The target is a DUF4411 family protein from Propionibacteriales.

Target sequence: MSDPSELEDPPQLVCVLDTSTLINIKTMVKVDDQWEVLTAMTELVKQGRLVFPTQVHKEMKNAQHPDAPGAWCGGAKRHVAVTQPTDETMAEIFKVESVRQLVDANSDVDHEEADPYVAAMAWELSQQSDPPLDVVVATSDSVDRLPRKSALTTACNDLGIRFWDSETFIAWVWDFIESAAETAPDEPSEGD

Starting minibinder: MSRAERRAELLAEIAANERLIARTIREIQTGVSEGTLSKPEQVKLYFKVIKLENRITLAESQL

Here is the predicted structure of the unmutated complex.
């Protein structure tokens, strides 16, 4: 029996943000719009719809991105419901060759890159069954540089995890902004 | 630098990284056995081993 009234609510979409997409806010969003986009991203974080591991913030600091997107990361992290994958997930995900190859041979031997943590967080969330989540990774890191390193999208493909390029992520944020405006006729701040 | 000198440098780099991998693996084994290495510390050392392995692969590709 197929009952249209039992159309399940779709799983909540959760986007895991990597450093490349965050950097692209500066270059792909008009300066005059950047604060609106970043403010909406904070609201998405507060709603549990946008997440990132602590290592993304650390990588933004190490790459010396002291601009608005870099500052956003430092402020937004206090609202992220889950700030790291478990250590067990990290150990498990490193069994996948393309995930091991996210570790950049040319970086400082003691540096922990963000990309393996992004992949691990997305993997952990994608394995959640109660409630199930629709997980996507927002990244523009799509070109392998083997044997030095794999692209994050290669690891996502090997893990069965969907990804968005930065244009798609930014469009998603604008869709959120538009939807919030439609649902807050008298007091827009209630849509935070 | 000559091809022979470059090859010798790459082989030395590989050998040095192999020794550091072995030392790092012993550090993990000892720390786990003695209960002195937290799980986040274990992950950090796994990162280091993986990076050193990737450095060997990169060096080998240049031989």
């Amino acid at each position: 029996m197929s009952d249209p009234s039992e159309l399940e609510d779709p799983p909540q979409l959760v986007c895991v943000l990597d450093t490349s997409t965050l950097i692209n806010i500066k270059t792909m969003v008009k300066v005059d719009d950047q604060w609106e986009v970043l403010t909406a991203m904070t609201e998405l974080v507060k709603q549990g719809r946008l997440v990132f591991p602590t290592q993304v913030h650390k990588e933004m600091k190490n790459a010396q991105h002291p601009d608005a997107p870099g500052a956003w990361c430092g402020g937004a992290k206090r609202h992220v419901a889950v700030t790291q994958p478990t250590d067990e997930t990290m150990a498990e995900i490193f069994k996948v060759e393309s995930v091991r190859q996210l570790v950049d041979a040319n970086s400082d031997v003691d540096h922990e890159e963000a990309d393996p943590y992004v992949a691990a967080m997305a993997w952990e969330l994608s394995q959640q069954s109660d409630p199930p989540l629709d997980v996507v990774v927002a990244t523009s890191d799509s070109v392998d540089r083997l044997p030095r390193k794999s692209a994050l999208t290669t690891a996502c493909n090997d893990l069965g995890i969907r990804f968005w390029d930065s244009e798609t992520f930014i469009a998603w944020v604008w869709d959120f902004i538009e939807s919030a405006a439609e649902t807050a006729p008298d007091e827009p701040s209630e849509g935070d | 630098m000559s091809r022979a000198e470059r090859r010798a440098e790459l082989l030395a780099e590989i050998a040095a990284n192999e020794r550091l991998i072995a030392r790092t693996i012993r550090e993990i084994q000892t720390g786990v056995s003695e209960g002195t290495l937290s799980k986040p510390e274990q992950v950090k050392l796994y990162f280091k081993v993986i990076k050193l392995e990737n450095r060997i692969t990169l060096a080998e590709s240049q031989l």

All structures and binding outcomes here were computed rather than measured.

## Mutant 1: K44Y + K51S

K44Y + K51S was predicted to impair binding severely, and no reliable pose emerged. On the binder's second helix, Lys44 had rested against target Glu112. Lys51 had lain along target Val103 and Val109, paired with Glu113 and hydrogen-bonded to the surrounding loop. Serine is probably too short for that, though either substitution could be responsible.

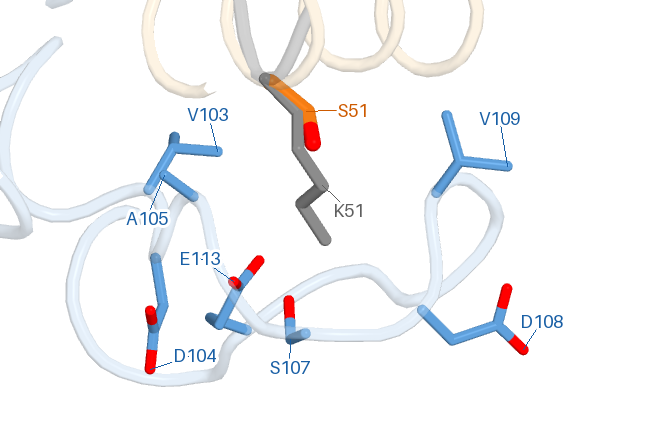
K51S, overlaid on the earlier design's pose near target Val103, Val109 and Glu113, with the old side chain gray, the new one orange and target residues blue. Only one of the repeated predictions is pictured each time, with dashes for its possible hydrogen bonds; only those that persist from model to model count as bonds in the text.

## Mutant 2: R55L + L58W

R55L + L58W was far inferior by the score, again without a dependable pose. Binder Arg55 had hydrogen-bonded to the target backbone at Ala105 and Ser107, which leucine's side chain cannot do. Tryptophan may also have been too bulky where Leu58 had met target Pro147.

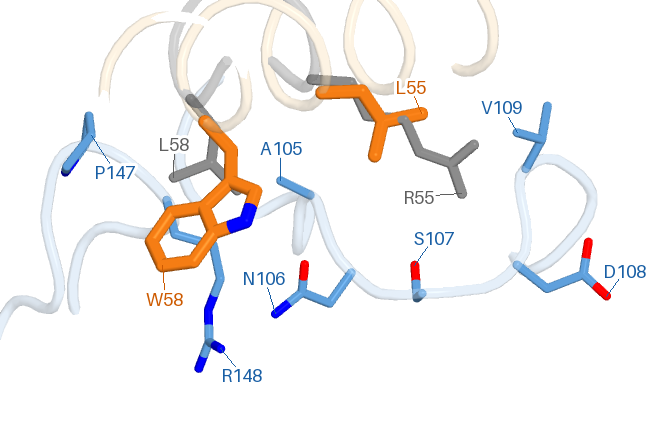
R55L + L58W beside target Ala105, Ser107 and Pro147.

## Mutant 3: K39D + K44R

K39D + K44R left predicted binding about the same. Binder residue 39 traded a salt bridge with target Glu88 for an unfavorable negative charge near Asp87 and Glu88, so that bridge seemed dispensable. Arg44 touched target Glu112 as lysine had.

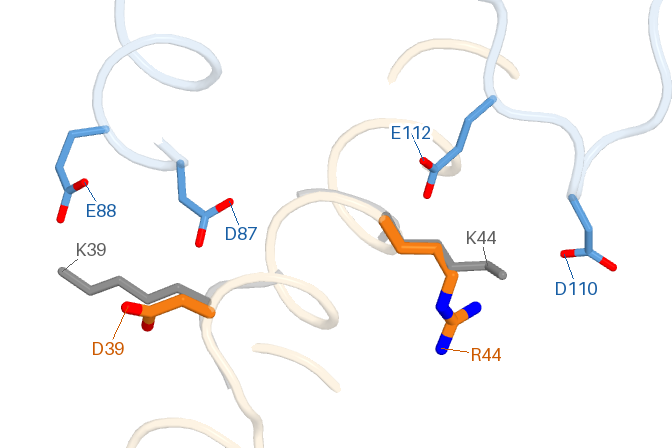
K39D + K44R near target Asp87, Glu88 and Glu112.

## Mutant 4: P40E + N54Q

P40E + N54Q was less likely to bind, by the model, and its placement was uncertain. Binder Pro40 had sat against target Asp87, which could repel a glutamate. Asn54 had hydrogen-bonded to the target backbone at Arg100 and Val103, a fit that the longer glutamine might disturb.

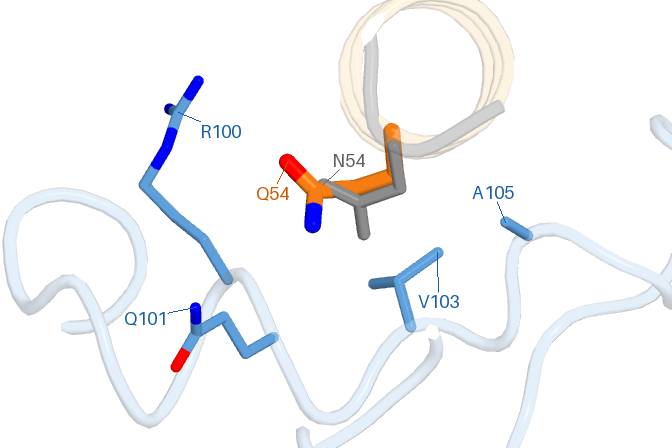
N54Q near target Arg100, Val103 and Ala105.

## Mutant 5: I50Y + T57I

With I50Y + T57I, the score hardly moved. Binder Tyr50 kept isoleucine's contacts with target Phe94 and Arg100 but lost Val103. Ile57, like the threonine before it, only grazed target Pro147.

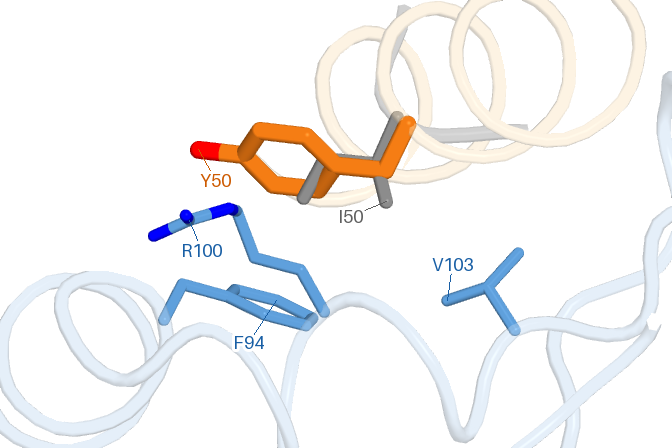
I50Y beside target Phe94, Arg100 and Val103.

## Mutant 6: P40R + T57K

P40R + T57K was predicted to strengthen binding and became the working design. Where proline had simply touched target Asp87, binder Arg40 formed salt bridges with Asp87 and Glu112, a hydrogen bond to Tyr117 and a backbone hydrogen bond with Asp87. Lys57 reached target Glu97 for another salt bridge. Both positive charges plausibly suited this acidic surface, although their contributions were not separated.

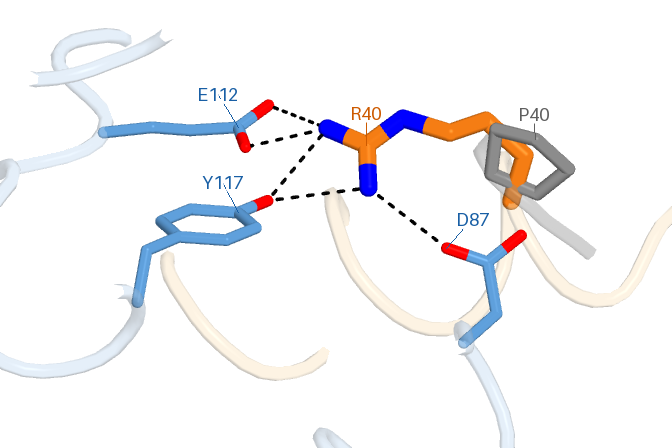
P40R with target Asp87, Glu112 and Tyr117.

## Mutant 7: R55K + L58I

R55K + L58I scored level with the working design. Binder Lys55 kept the hydrogen bond to the backbone of target Ala105 but lost the one to Ser107, suggesting that a long, positive donor sufficed. Ile58 stayed on target Pro147 and exchanged Ala105 for Arg148.

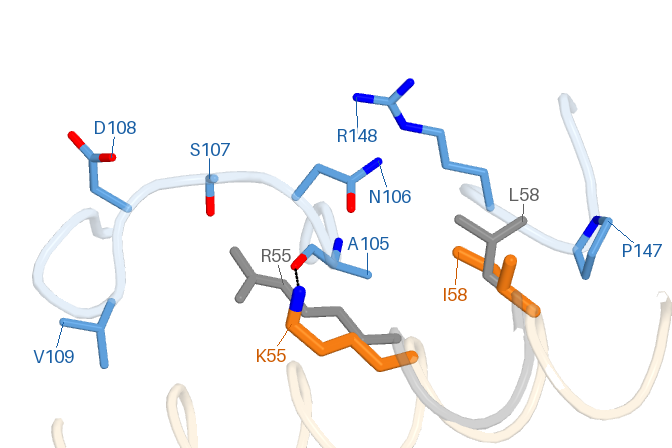
R55K + L58I near target Ala105, Ser107, Pro147 and Arg148.

## Mutant 8: K39H + Y46L

The model found K39H + Y46L about as likely to bind as the working design. Binder His39 retained contact with target Asp87 but not Glu88. Leu46 touched target Phe94 in addition to tyrosine's partner, Ala91, without evident net benefit.

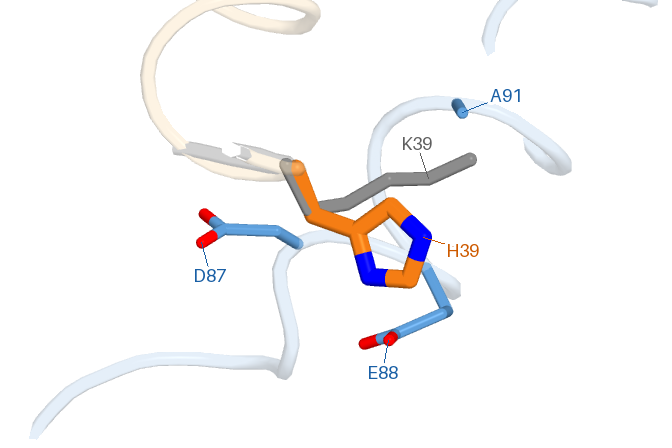
K39H near target Asp87, Glu88 and Ala91.

## Mutant 9: K39E + R55F

K39E + R55F was predicted to diminish binding sharply. Binder Glu39 put a negative charge beside target Asp87 and Glu88, while Phe55 lost both of arginine's hydrogen bonds and only brushed target Ala105. Since aspartate had been tolerated at 39, position 55 was the likelier culprit.

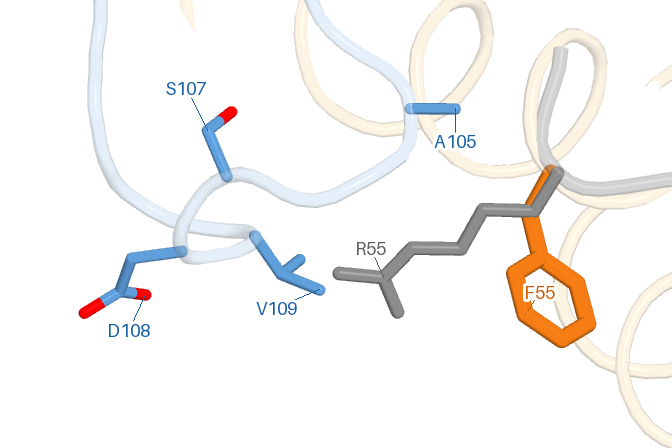
R55F beside target Ala105 and Ser107.

## Mutant 10: Y46L + F47W

Y46L + F47W was superior by the score and was carried forward as the working design. Binder Leu46 shifted contact from target Ala91 to Phe94. Trp47 kept phenylalanine's packing against target Met90, Phe94, Val103, Glu112, Pro116 and Tyr117, and added hydrogen bonds to Glu113 and the His111 backbone. Tryptophan's ring NH makes such bonding possible, but neither substitution was tested alone.

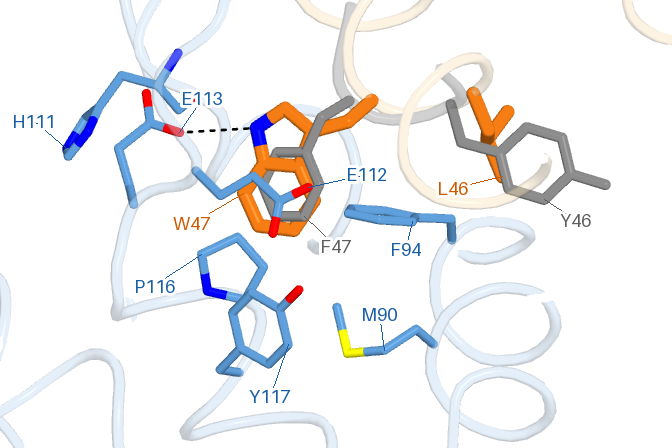
Y46L + F47W among target Met90, Phe94, His111, Glu113 and Tyr117.

## Mutant 11: S38T + W47I

S38T + W47I made little difference to predicted binding. Binder loop residue 38 had no lasting target contact either way. Ile47 lost tryptophan's hydrogen bonds and touched only target Phe94, Val103 and Tyr117, while Leu46 left Phe94. The contacts do not explain why this cost so little.

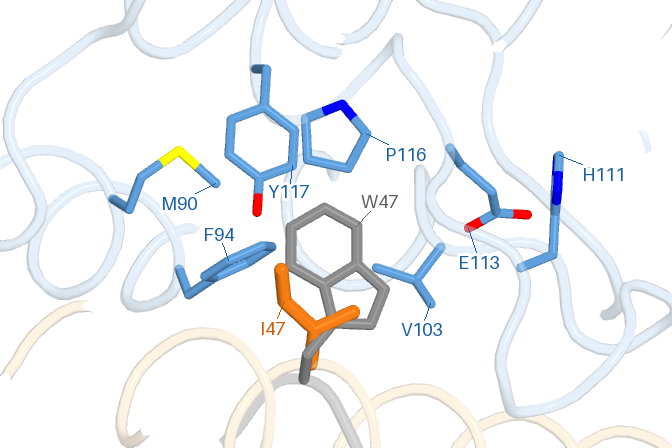
W47I near target Phe94, Val103 and Tyr117.

## Mutant 12: E18M + L37M

No real change in binding was predicted for E18M + L37M. Neither position, on the binder's first helix and connecting loop respectively, made steady contact with the target before or after.

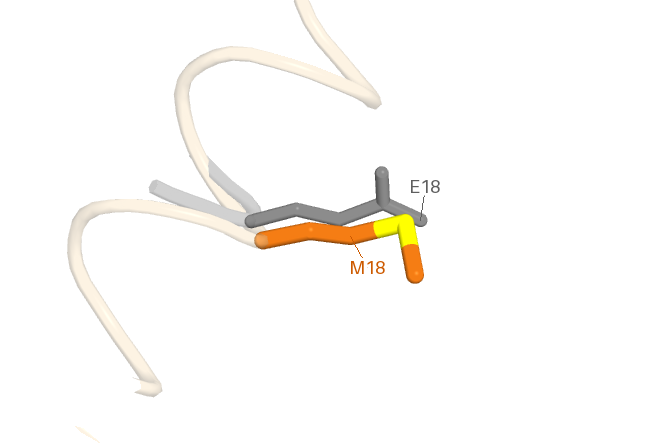
E18M, with no target residue close enough to draw.

## Mutant 13: K39Q + W47I

K39Q + W47I roughly matched the working design's score. Binder Gln39 held on to target Asp87 and let go of Glu88. Ile47 again touched just Phe94, Val103 and Tyr117 on the target, further evidence that tryptophan was not essential.

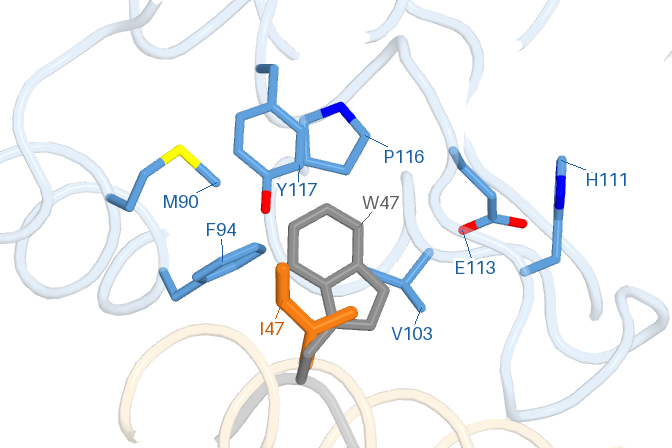
W47I alongside target Met90, Phe94, Val103 and Tyr117.

## Mutant 14: L46M + N54H

L46M + N54H was predicted to weaken binding. Binder Met46 added target Ala91 to its Phe94 contact. His54 preserved asparagine's hydrogen bonds and gained packing against target Gln101 and Val103. However, binder Trp47 lost its hydrogen bonds, and binder Glu53 its salt bridge with target Arg100. The bulkier histidine may have nudged the helix, though methionine cannot be ruled out.

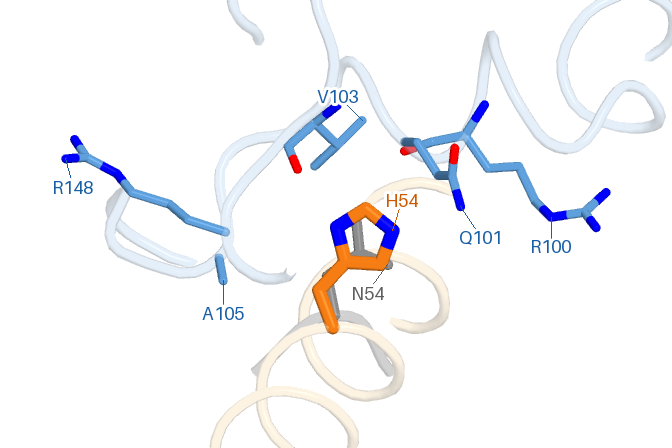
N54H beside target Arg100, Gln101, Val103 and Ala105.

## Mutant 15: R40K + K51M

For R40K + K51M, predicted binding held steady. Binder Lys40 merely touched target Asp87, Met51 gave up all of lysine's polar bonds, and Trp47 lost its hydrogen bonds too. Met51 still lay against target Val103 and Val109. Set beside the serine mutant, this hinted that length and packing at 51 mattered more than charge.

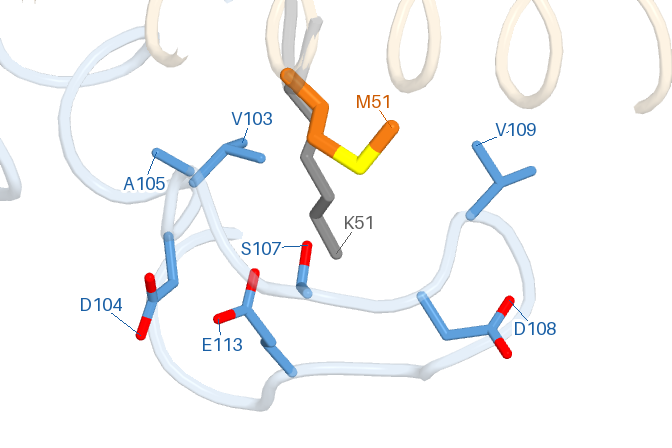
K51M near target Val103, Val109 and Glu113.

## Mutant 16: S38T + W47Q

S38T + W47Q was neither superior nor inferior by the score. Binder Thr38 again stayed clear of the target. Gln47 kept only target Phe94 from tryptophan's packing but hydrogen-bonded to Glu112 and Tyr117, and binder Lys44 gained contact with Glu112. These new contacts may have offset the losses.

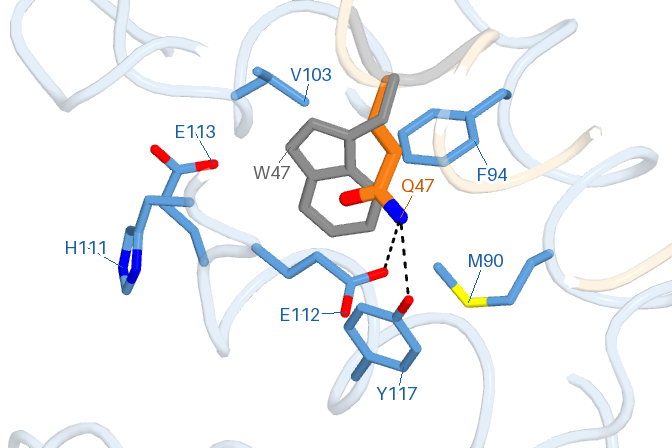
W47Q with target Phe94, Glu112 and Tyr117.

## Mutant 17: L46I + L52I

L46I + L52I was about equally likely to bind, by the model. Binder Ile46 added target Ala91 to its Phe94 contact, while residue 52 lost touch with target Val109. Trp47's hydrogen bonds and Lys51's salt bridge with target Glu113 also disappeared, again suggesting that they were optional.

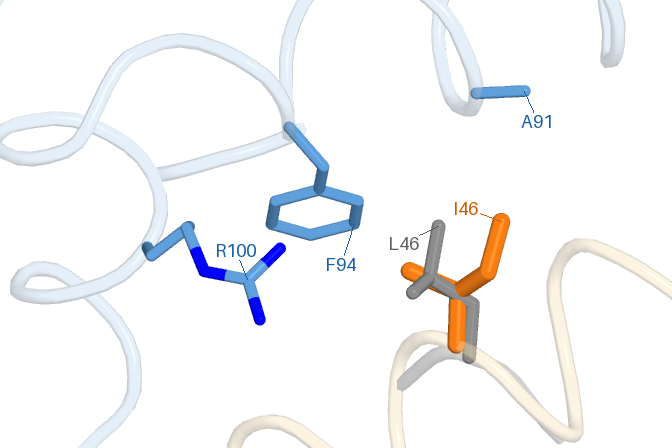
L46I near target Ala91, Phe94 and Arg100.

## The final design

The best design was mutant 10, carrying P40R + Y46L + F47W + T57K. It was far superior to the start by the score, with a confidently predicted interface.

Final sequence: MSRAERRAELLAEIAANERLIARTIREIQTGVSEGTLSKREQVKLLWKVIKLENRIKLAESQL

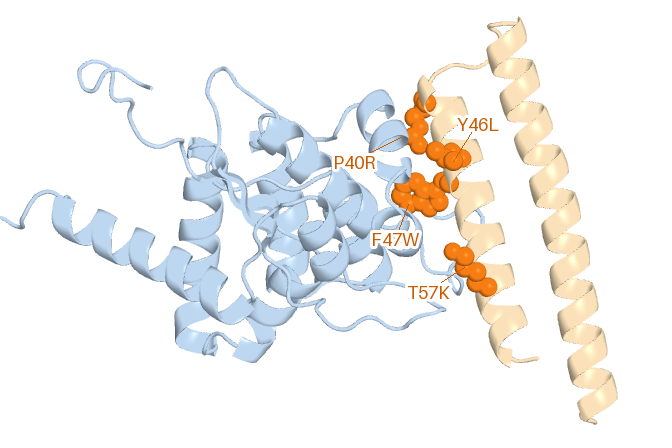
The final complex, with the target pale blue, the binder pale orange and side chains that differ from the start as orange spheres.

## What this target wants

The predictions favor one binder helix that combines a nonpolar center with positive side chains facing the target's acidic residues. Binder Val43, Leu46, Trp47 and Ile50 together cover target Met90, Phe94 and Val103. Leu46 with Trp47 was the favored pair, although isoleucine at 46, isoleucine or glutamine at 47 and tyrosine at 50 were tolerated. Arginine or lysine suits binder position 40, by target Asp87, and lysine suits 57, by target Glu97.

Along the target's loop from Val103 to Glu113, the predictions favor a long side chain at binder position 51 (lysine or methionine), a compact asparagine at 54 and a positive hydrogen-bond donor at 55 (arginine or lysine). Leucine or isoleucine fits at 58, while 39 accepts varied chemistry.

The clearest warnings are against hydrophobic residues at binder position 55 and larger ones at 54, followed by serine at 51, glutamate at 40 and tryptophan at 58. Each of these came paired with another substitution, so the individual blame remains an inference.